Mutating a nanobody against a gelsolin-like protein

The target was a gelsolin-like domain-containing protein from Candidatus Helarchaeota archaeon.

Target sequence: MSEPKIYHVIKGKLVEIKSAIFANGDSYVVEDPNRKILWIWIGSKSTVDEKFAAAEITQSELIKEHREFEIKSIEEGNEPNEFLDLFGESIKFVEGDVHSLLKHRENK

Starting nanobody, numbered sequentially along the chain: QVKLEESGGGLVQAGGSLRLSCAASGSTSSIGYMGWFRQAPGKEREFVADIYSSDGSTYYADSVKGRFTIYRDNYKNTVYLQMNSLKPEDTAVYYCNAFVLRDANTYWGQGTQVTVSS

The two are predicted to dock like this:
Amino acid sequence: MSEPKIYHVIKGKLVEIKSAIFANGDSYVVEDPNRKILWIWIGSKSTVDEKFAAAEITQSELIKEHREFEIKSIEEGNEPNEFLDLFGESIKFVEGDVHSLLKHRENK
Amino acid sequence: QVKLEESGGGLVQAGGSLRLSCAASGSTSSIGYMGWFRQAPGKEREFVADIYSSDGSTYYADSVKGRFTIYRDNYKNTVYLQMNSLKPEDTAVYYCNAFVLRDANTYWGQGTQVTVSS
């Protein structure tokens, strides 16, 4: 299990995504199995409710399957090198949120 | 904004028992779970046990199952680790942690030394 798994937190649910594209209006959870860390990445424009929802779903859905892991939170802009190294140059930070990203794709 | 204070460590003979305590203070209303990790000299920190605030469910590392028990006092935001049948391999600094939902963040105590002599 060498590759990280990335989840987009959408309406209190985890949606697995393949690309490390992090929107500043949302929160994401990354499984780092080599370090045994569940990273919670918190976008700089995400709401307090979205931050809380990310914490709740990580606890209820992921940590129970990964009890030996620890949870580390990241505020956008303060990403540790260990986190960035998971993705190398493929990581992207974008403006927006799940609503604008989904609507842009679906209505075009 | 959550502070964790561990206590109860010390020197004990193999086969003996210790009880560790971790008291949480500060903005403790949204602690989601608390637990224990340990780190032996020259080794990486490893998970020991945790307990959920919502339903009291517990989980243990395989190396301590049947010997260690985690439990809590909800009134005081204190968790305990009862360690029985201690082995020299349990020698480590034991760290308490707490995941706080409101902060989406984990807080750590300073650690308490447990030394098990053979």

All structures and effects of mutations described here were computed, not measured.

The first trial tested A104N in CDR3, and the variant was predicted to bind less avidly than its parent, the starting nanobody. A104 lay against target K51 and A55, with a backbone hydrogen bond to S73. Asparagine kept that bond, added others to target S73 and the K51 backbone, and reached I40 and I42. These gains do not explain the result, although burying an amide beside isoleucines may have been costly.

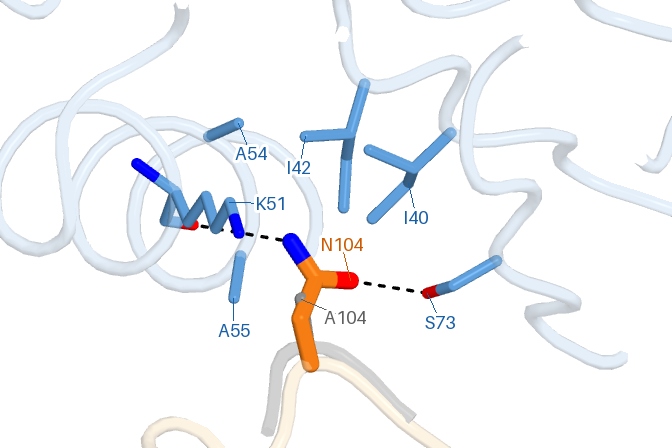
A104N, with the old side chain in gray, the new one in orange, and target residues including I40, I42, K51 and S73 in blue. Only one of the repeated predictions is pictured each time, with dashes for its possible hydrogen bonds; the text goes by what most predictions agree on, which may be fewer bonds.

With Y59I in CDR2 and L101E in CDR3 installed, the nanobody was expected to be an inferior binder. Isoleucine still touched target R67 and also reached K64. L101 had covered target F52, A55, E56 and Q59, whereas glutamate only met F52 and hydrogen-bonded to Q59, perhaps repelled by E56. The salt bridge from binder D50 to target R67 also disappeared. Either mutation could have been responsible.

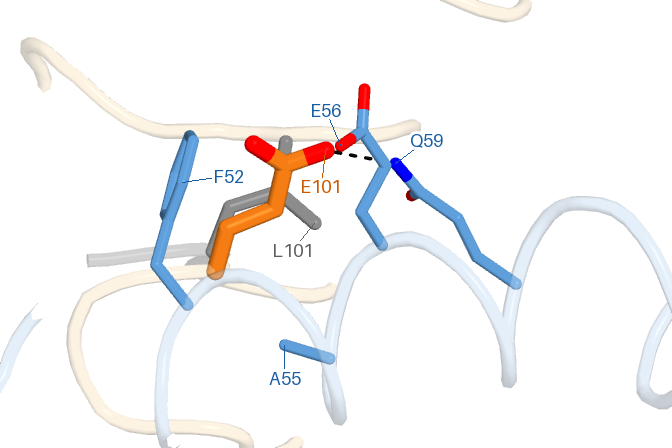
L101E beside target F52, A55, E56 and Q59.

The pair Y59S and A104L was computed to be unfavorable for binding. Serine stayed against target R67 and hydrogen-bonded to it, although binder Y52 lost touch with that arginine. Leucine extended the contacts of alanine to target I40 and I42. Again, filling more space at position 104 accompanied a poorer result, for which the contacts gave no clear reason.

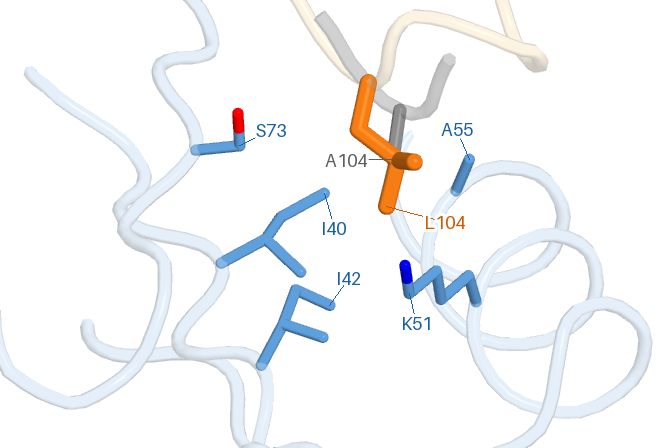
A104L among target I40, I42, K51, A55 and S73.

The variant carrying Y33D in CDR1 and L101W was predicted to bind far less avidly than the parent. Y33 had spanned target Q59, I63 and I71, but the short aspartate reached only Q59. Tryptophan, despite its size, retained only target F52 from the helical patch that leucine had covered. The combined loss of nonpolar contact probably contributed to the large decline.

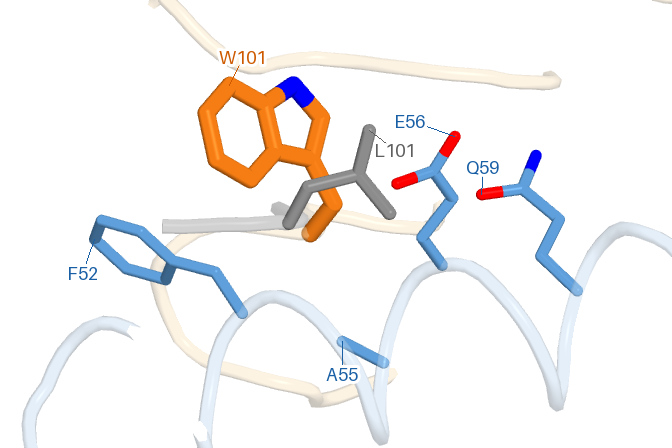
L101W near target F52, A55, E56 and Q59.

With Y33A alone, the nanobody was modelled as an inferior binder. Alanine merely grazed target Q59 and left I63 and I71 altogether. A new hydrogen bond from the backbone of binder G32 to target Q59 did not compensate, suggesting that position 33 needed a side chain with more reach.

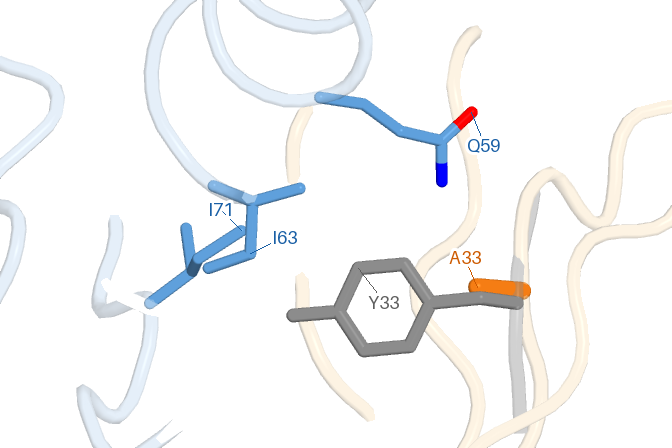
Y33A with target Q59, I63 and I71.

Y52L in CDR2 was predicted to be favorable for binding, and this variant became the parent. Leucine kept the contacts of tyrosine with target I63 and R67 but gave up Q59, including a hydrogen bond to its backbone. Binder Y33 also left target Q59, while the backbone of binder G32 bonded to it, and binder Y59 reached target E68. The smaller side chain may have let the neighboring loops settle more comfortably.

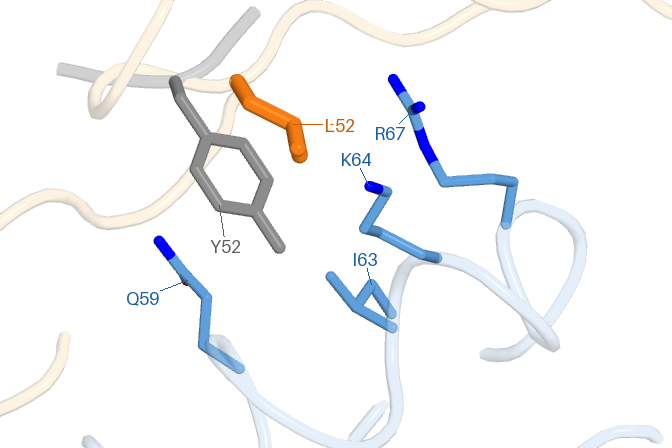
Y52L beside target Q59, I63, K64 and R67.

The variant with S57D in CDR2 and R102F in CDR3 was expected to bind more avidly than the parent, and both mutations were carried forward. Aspartate preserved the backbone hydrogen bond from position 57 to target R67 and added a salt bridge to it. R102 had only brushed target K51 and F52, and phenylalanine only brushed F52. The salt bridge was a plausible source of the gain, but removing a positive charge near target K51 may also have helped.

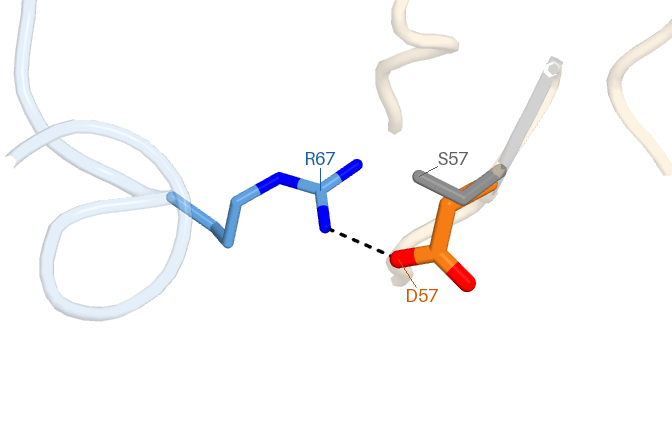
S57D next to target R67.

With D57W and A104N installed, the nanobody was predicted to be a far inferior binder. It could not be placed reliably on the target, so the new contacts were unknown. Tryptophan necessarily removed the charge that had paired position 57 with target R67, and A104N had already fared poorly alone, so both may have contributed.

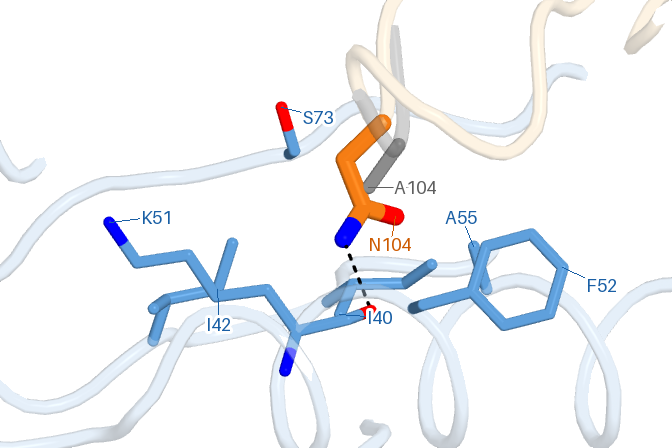
A104N with target I40, I42, K51, F52, A55 and S73.

Combining G32Y in CDR1 with D50E in CDR2 was computed to be strongly unfavorable for binding. Tyrosine lay against target E56 and Q59, exchanging the backbone hydrogen bond to Q59 for a bond to E56. Glutamate maintained the salt bridge with target R67. However, binder Y33 lost target I71, and binder L52 lost target I63 and K64, as though one or both larger residues had wedged the surfaces apart.

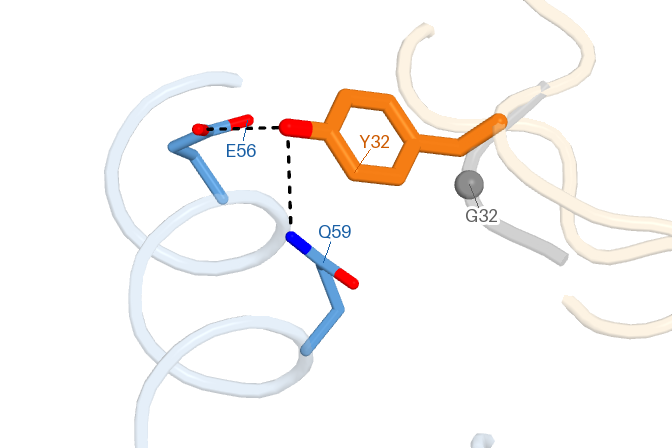
G32Y beside target E56 and Q59.

The T106K variant, altered in CDR3, was predicted to bind less avidly than the parent. Threonine had hydrogen-bonded to the backbone of target I71, in a strand, whereas lysine only skimmed F69, E70 and I71. A hydrogen bond from binder W108 to target E70 was lost too, as was the contact of binder L52 with target I63. A hydroxyl close to the main chain apparently suited this strand better than a long, flexible amine.

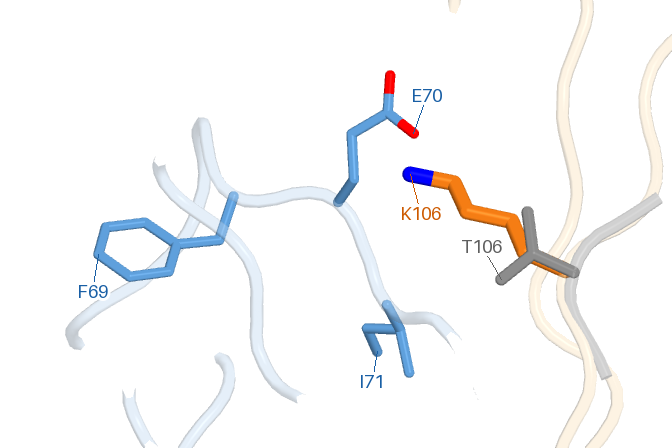
T106K along target F69, E70 and I71.

With Y59E installed, the nanobody was expected to be an inferior binder. Tyrosine had rested on target R67 and E68, but glutamate touched only R67 and formed no salt bridge. Binder G32 also lost its hydrogen bond to target Q59. An acid may have been poorly placed here, with target E68 nearby and target R67 already paired with binder D50 and D57.

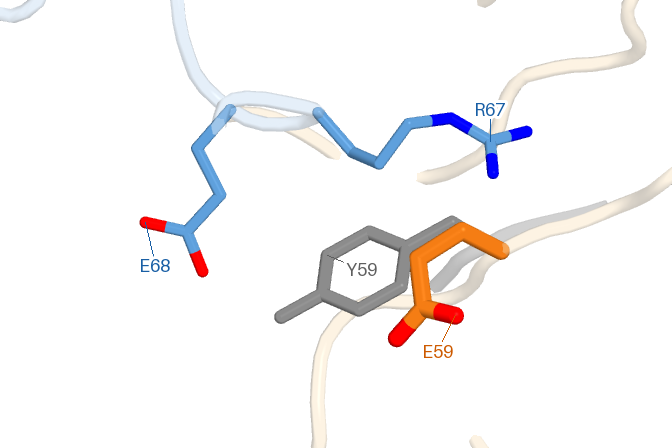
Y59E near target R67 and E68.

A104Y together with T106M was predicted to be strongly unfavorable for binding. Tyrosine lay against target I42, K51 and F52, and methionine against target E70 and I71. The hydrogen bonds that the old residues had made to target S73 and I71 both vanished, along with that from binder W108 to target E70. Added bulk seemed a poor substitute for these bonds along the strand.

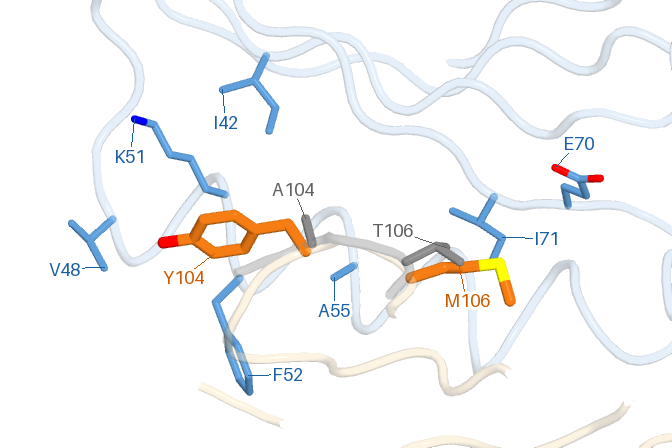
A104Y and T106M with target I42, K51, F52, E70 and I71.

The variant with G32A and Y33R was computed to bind more avidly than the parent and took its place. Alanine kept the backbone hydrogen bond to target Q59 and also nestled against that residue. Arginine retained target I63 and gave up I71, but hydrogen-bonded to the backbones of R67 and F69, plausibly because it combines a long aliphatic stem with a tip rich in donors. Binder F37 and F99 gained contact with target E70 and Q59, respectively, while binder L101 left Q59 and W108 lost its bond to E70. The trial did not separate the two mutations.

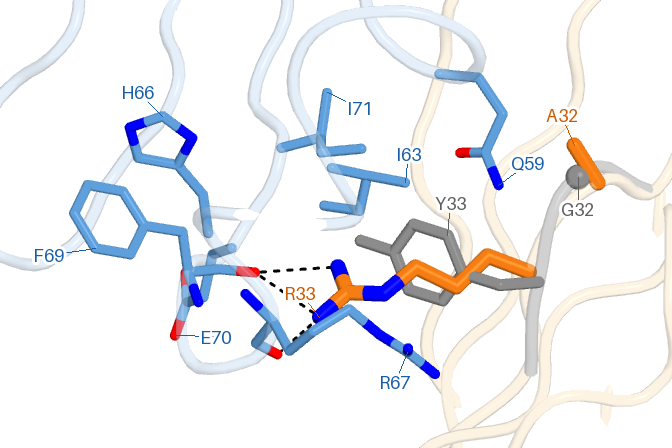
G32A and Y33R among target Q59, I63, R67, F69 and I71.

With F102L and D103N installed in CDR3, the nanobody was modelled as a roughly equivalent binder, and the parent was retained. Before and after, position 102 made only glancing contact with target F52, and position 103 with target K51. Such peripheral side chains presumably had little to gain or lose.

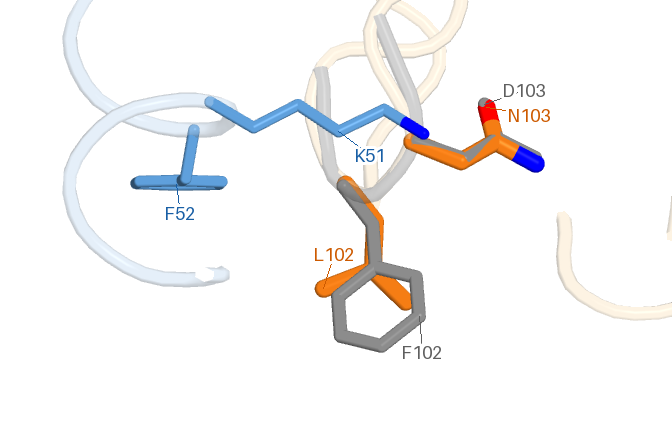
F102L and D103N near target K51 and F52.

D55N in CDR2, paired with L101Q, was predicted to be unfavorable for binding. D55 had formed a salt bridge with target K64, whereas neutral asparagine made no lasting contact, and binder L52 also lost that lysine. At position 101, contact shifted from target F52 and A55 to A55 and E56. Either the lost charge pair or the lost nonpolar contact could account for the decline.

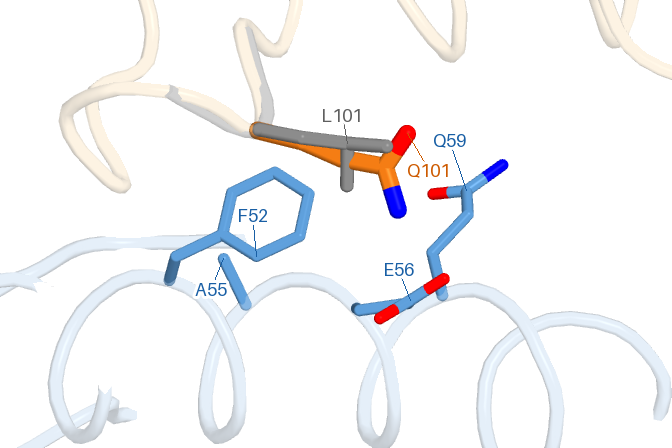
L101Q beside target F52, A55, E56 and Q59.

The variant with R33Q and Y59L was expected to bind less avidly than the parent. Glutamine still touched target I63 and hydrogen-bonded to Q59, but the bonds to the R67 and F69 backbones were gone, as was that from binder A32 to target Q59. Leucine kept target R67 but missed E68. Both replacements may simply have been too short.

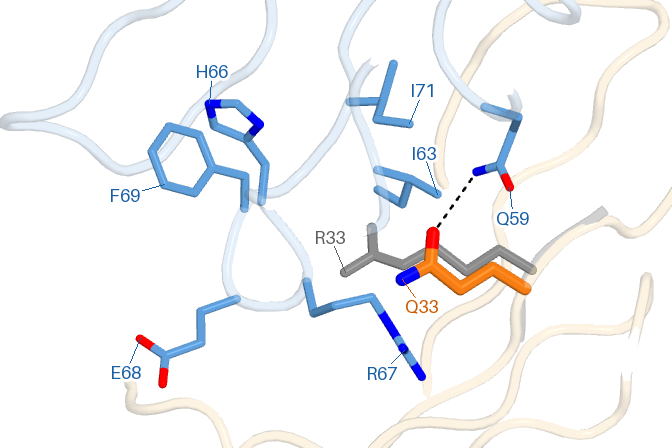
R33Q among target Q59, I63, R67 and F69.

With F99M installed in CDR3, the nanobody was predicted to be a far inferior binder. Phenylalanine had bridged target I40 and I71 in the strands and A55 and Q59 in the helix. Methionine lost I40 and A55 and touched target I63 instead. Binder A32 also came away from target Q59, and binder R33 lost its bond to target F69, suggesting that the rigid ring both filled this hollow and helped position CDR1.

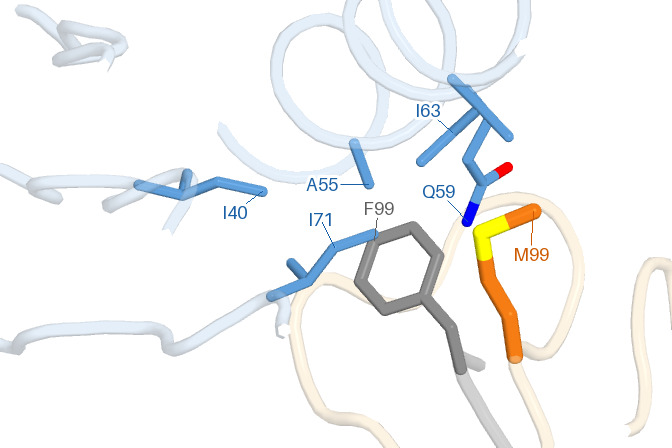
F99M among target I40, A55, Q59, I63 and I71.

The best design overall carried G32A, Y33R, Y52L, S57D and R102F. Its interface was modelled with confidence, and it was predicted to bind far better than the starting nanobody.

Final sequence: QVKLEESGGGLVQAGGSLRLSCAASGSTSSIARMGWFRQAPGKEREFVADILSSDGDTYYADSVKGRFTIYRDNYKNTVYLQMNSLKPEDTAVYYCNAFVLFDANTYWGQGTQVTVSS

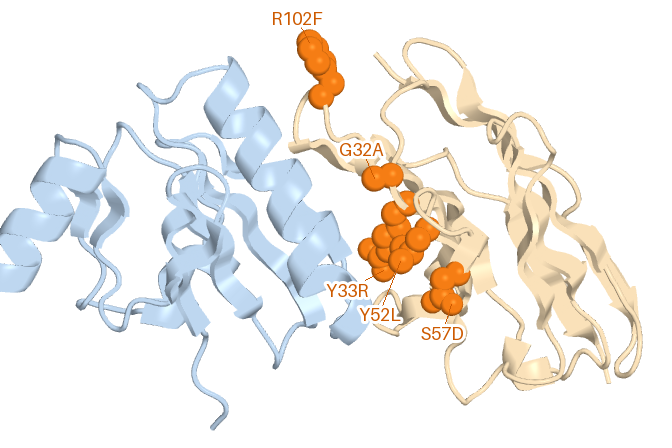
The final complex, with the target in pale blue, the binder in pale orange and the mutated side chains as orange spheres.

Taken together, the predictions favored a binder with an aromatic ring at position 99 between the target helix and strands, leucine at 101 against target F52 and A55, and leucine in place of tyrosine at 52 against target I63. They favored a long side chain at 33, best of all arginine alongside a small residue at 32, and aspartates at 50, 55 and 57 to meet target R67 and K64. Binder Y59 over target R67 and E68 was worth keeping, as were A104 and T106 for their hydrogen bonds to the strand. Framework residues F37, R45, F47 and W108, never varied, completed the surface around target E68 and E70, while binder positions 102 and 103 tolerated change.

The predictions argued against replacing the ring at 99 with a flexible chain, truncating 33, or placing an acid at 59, asparagine at 104 or lysine at 106. On the weaker evidence of paired mutations, they also disfavored bulk at 32 and 104, polar or oversized residues at 101, and removal of the acids at 55 and 57.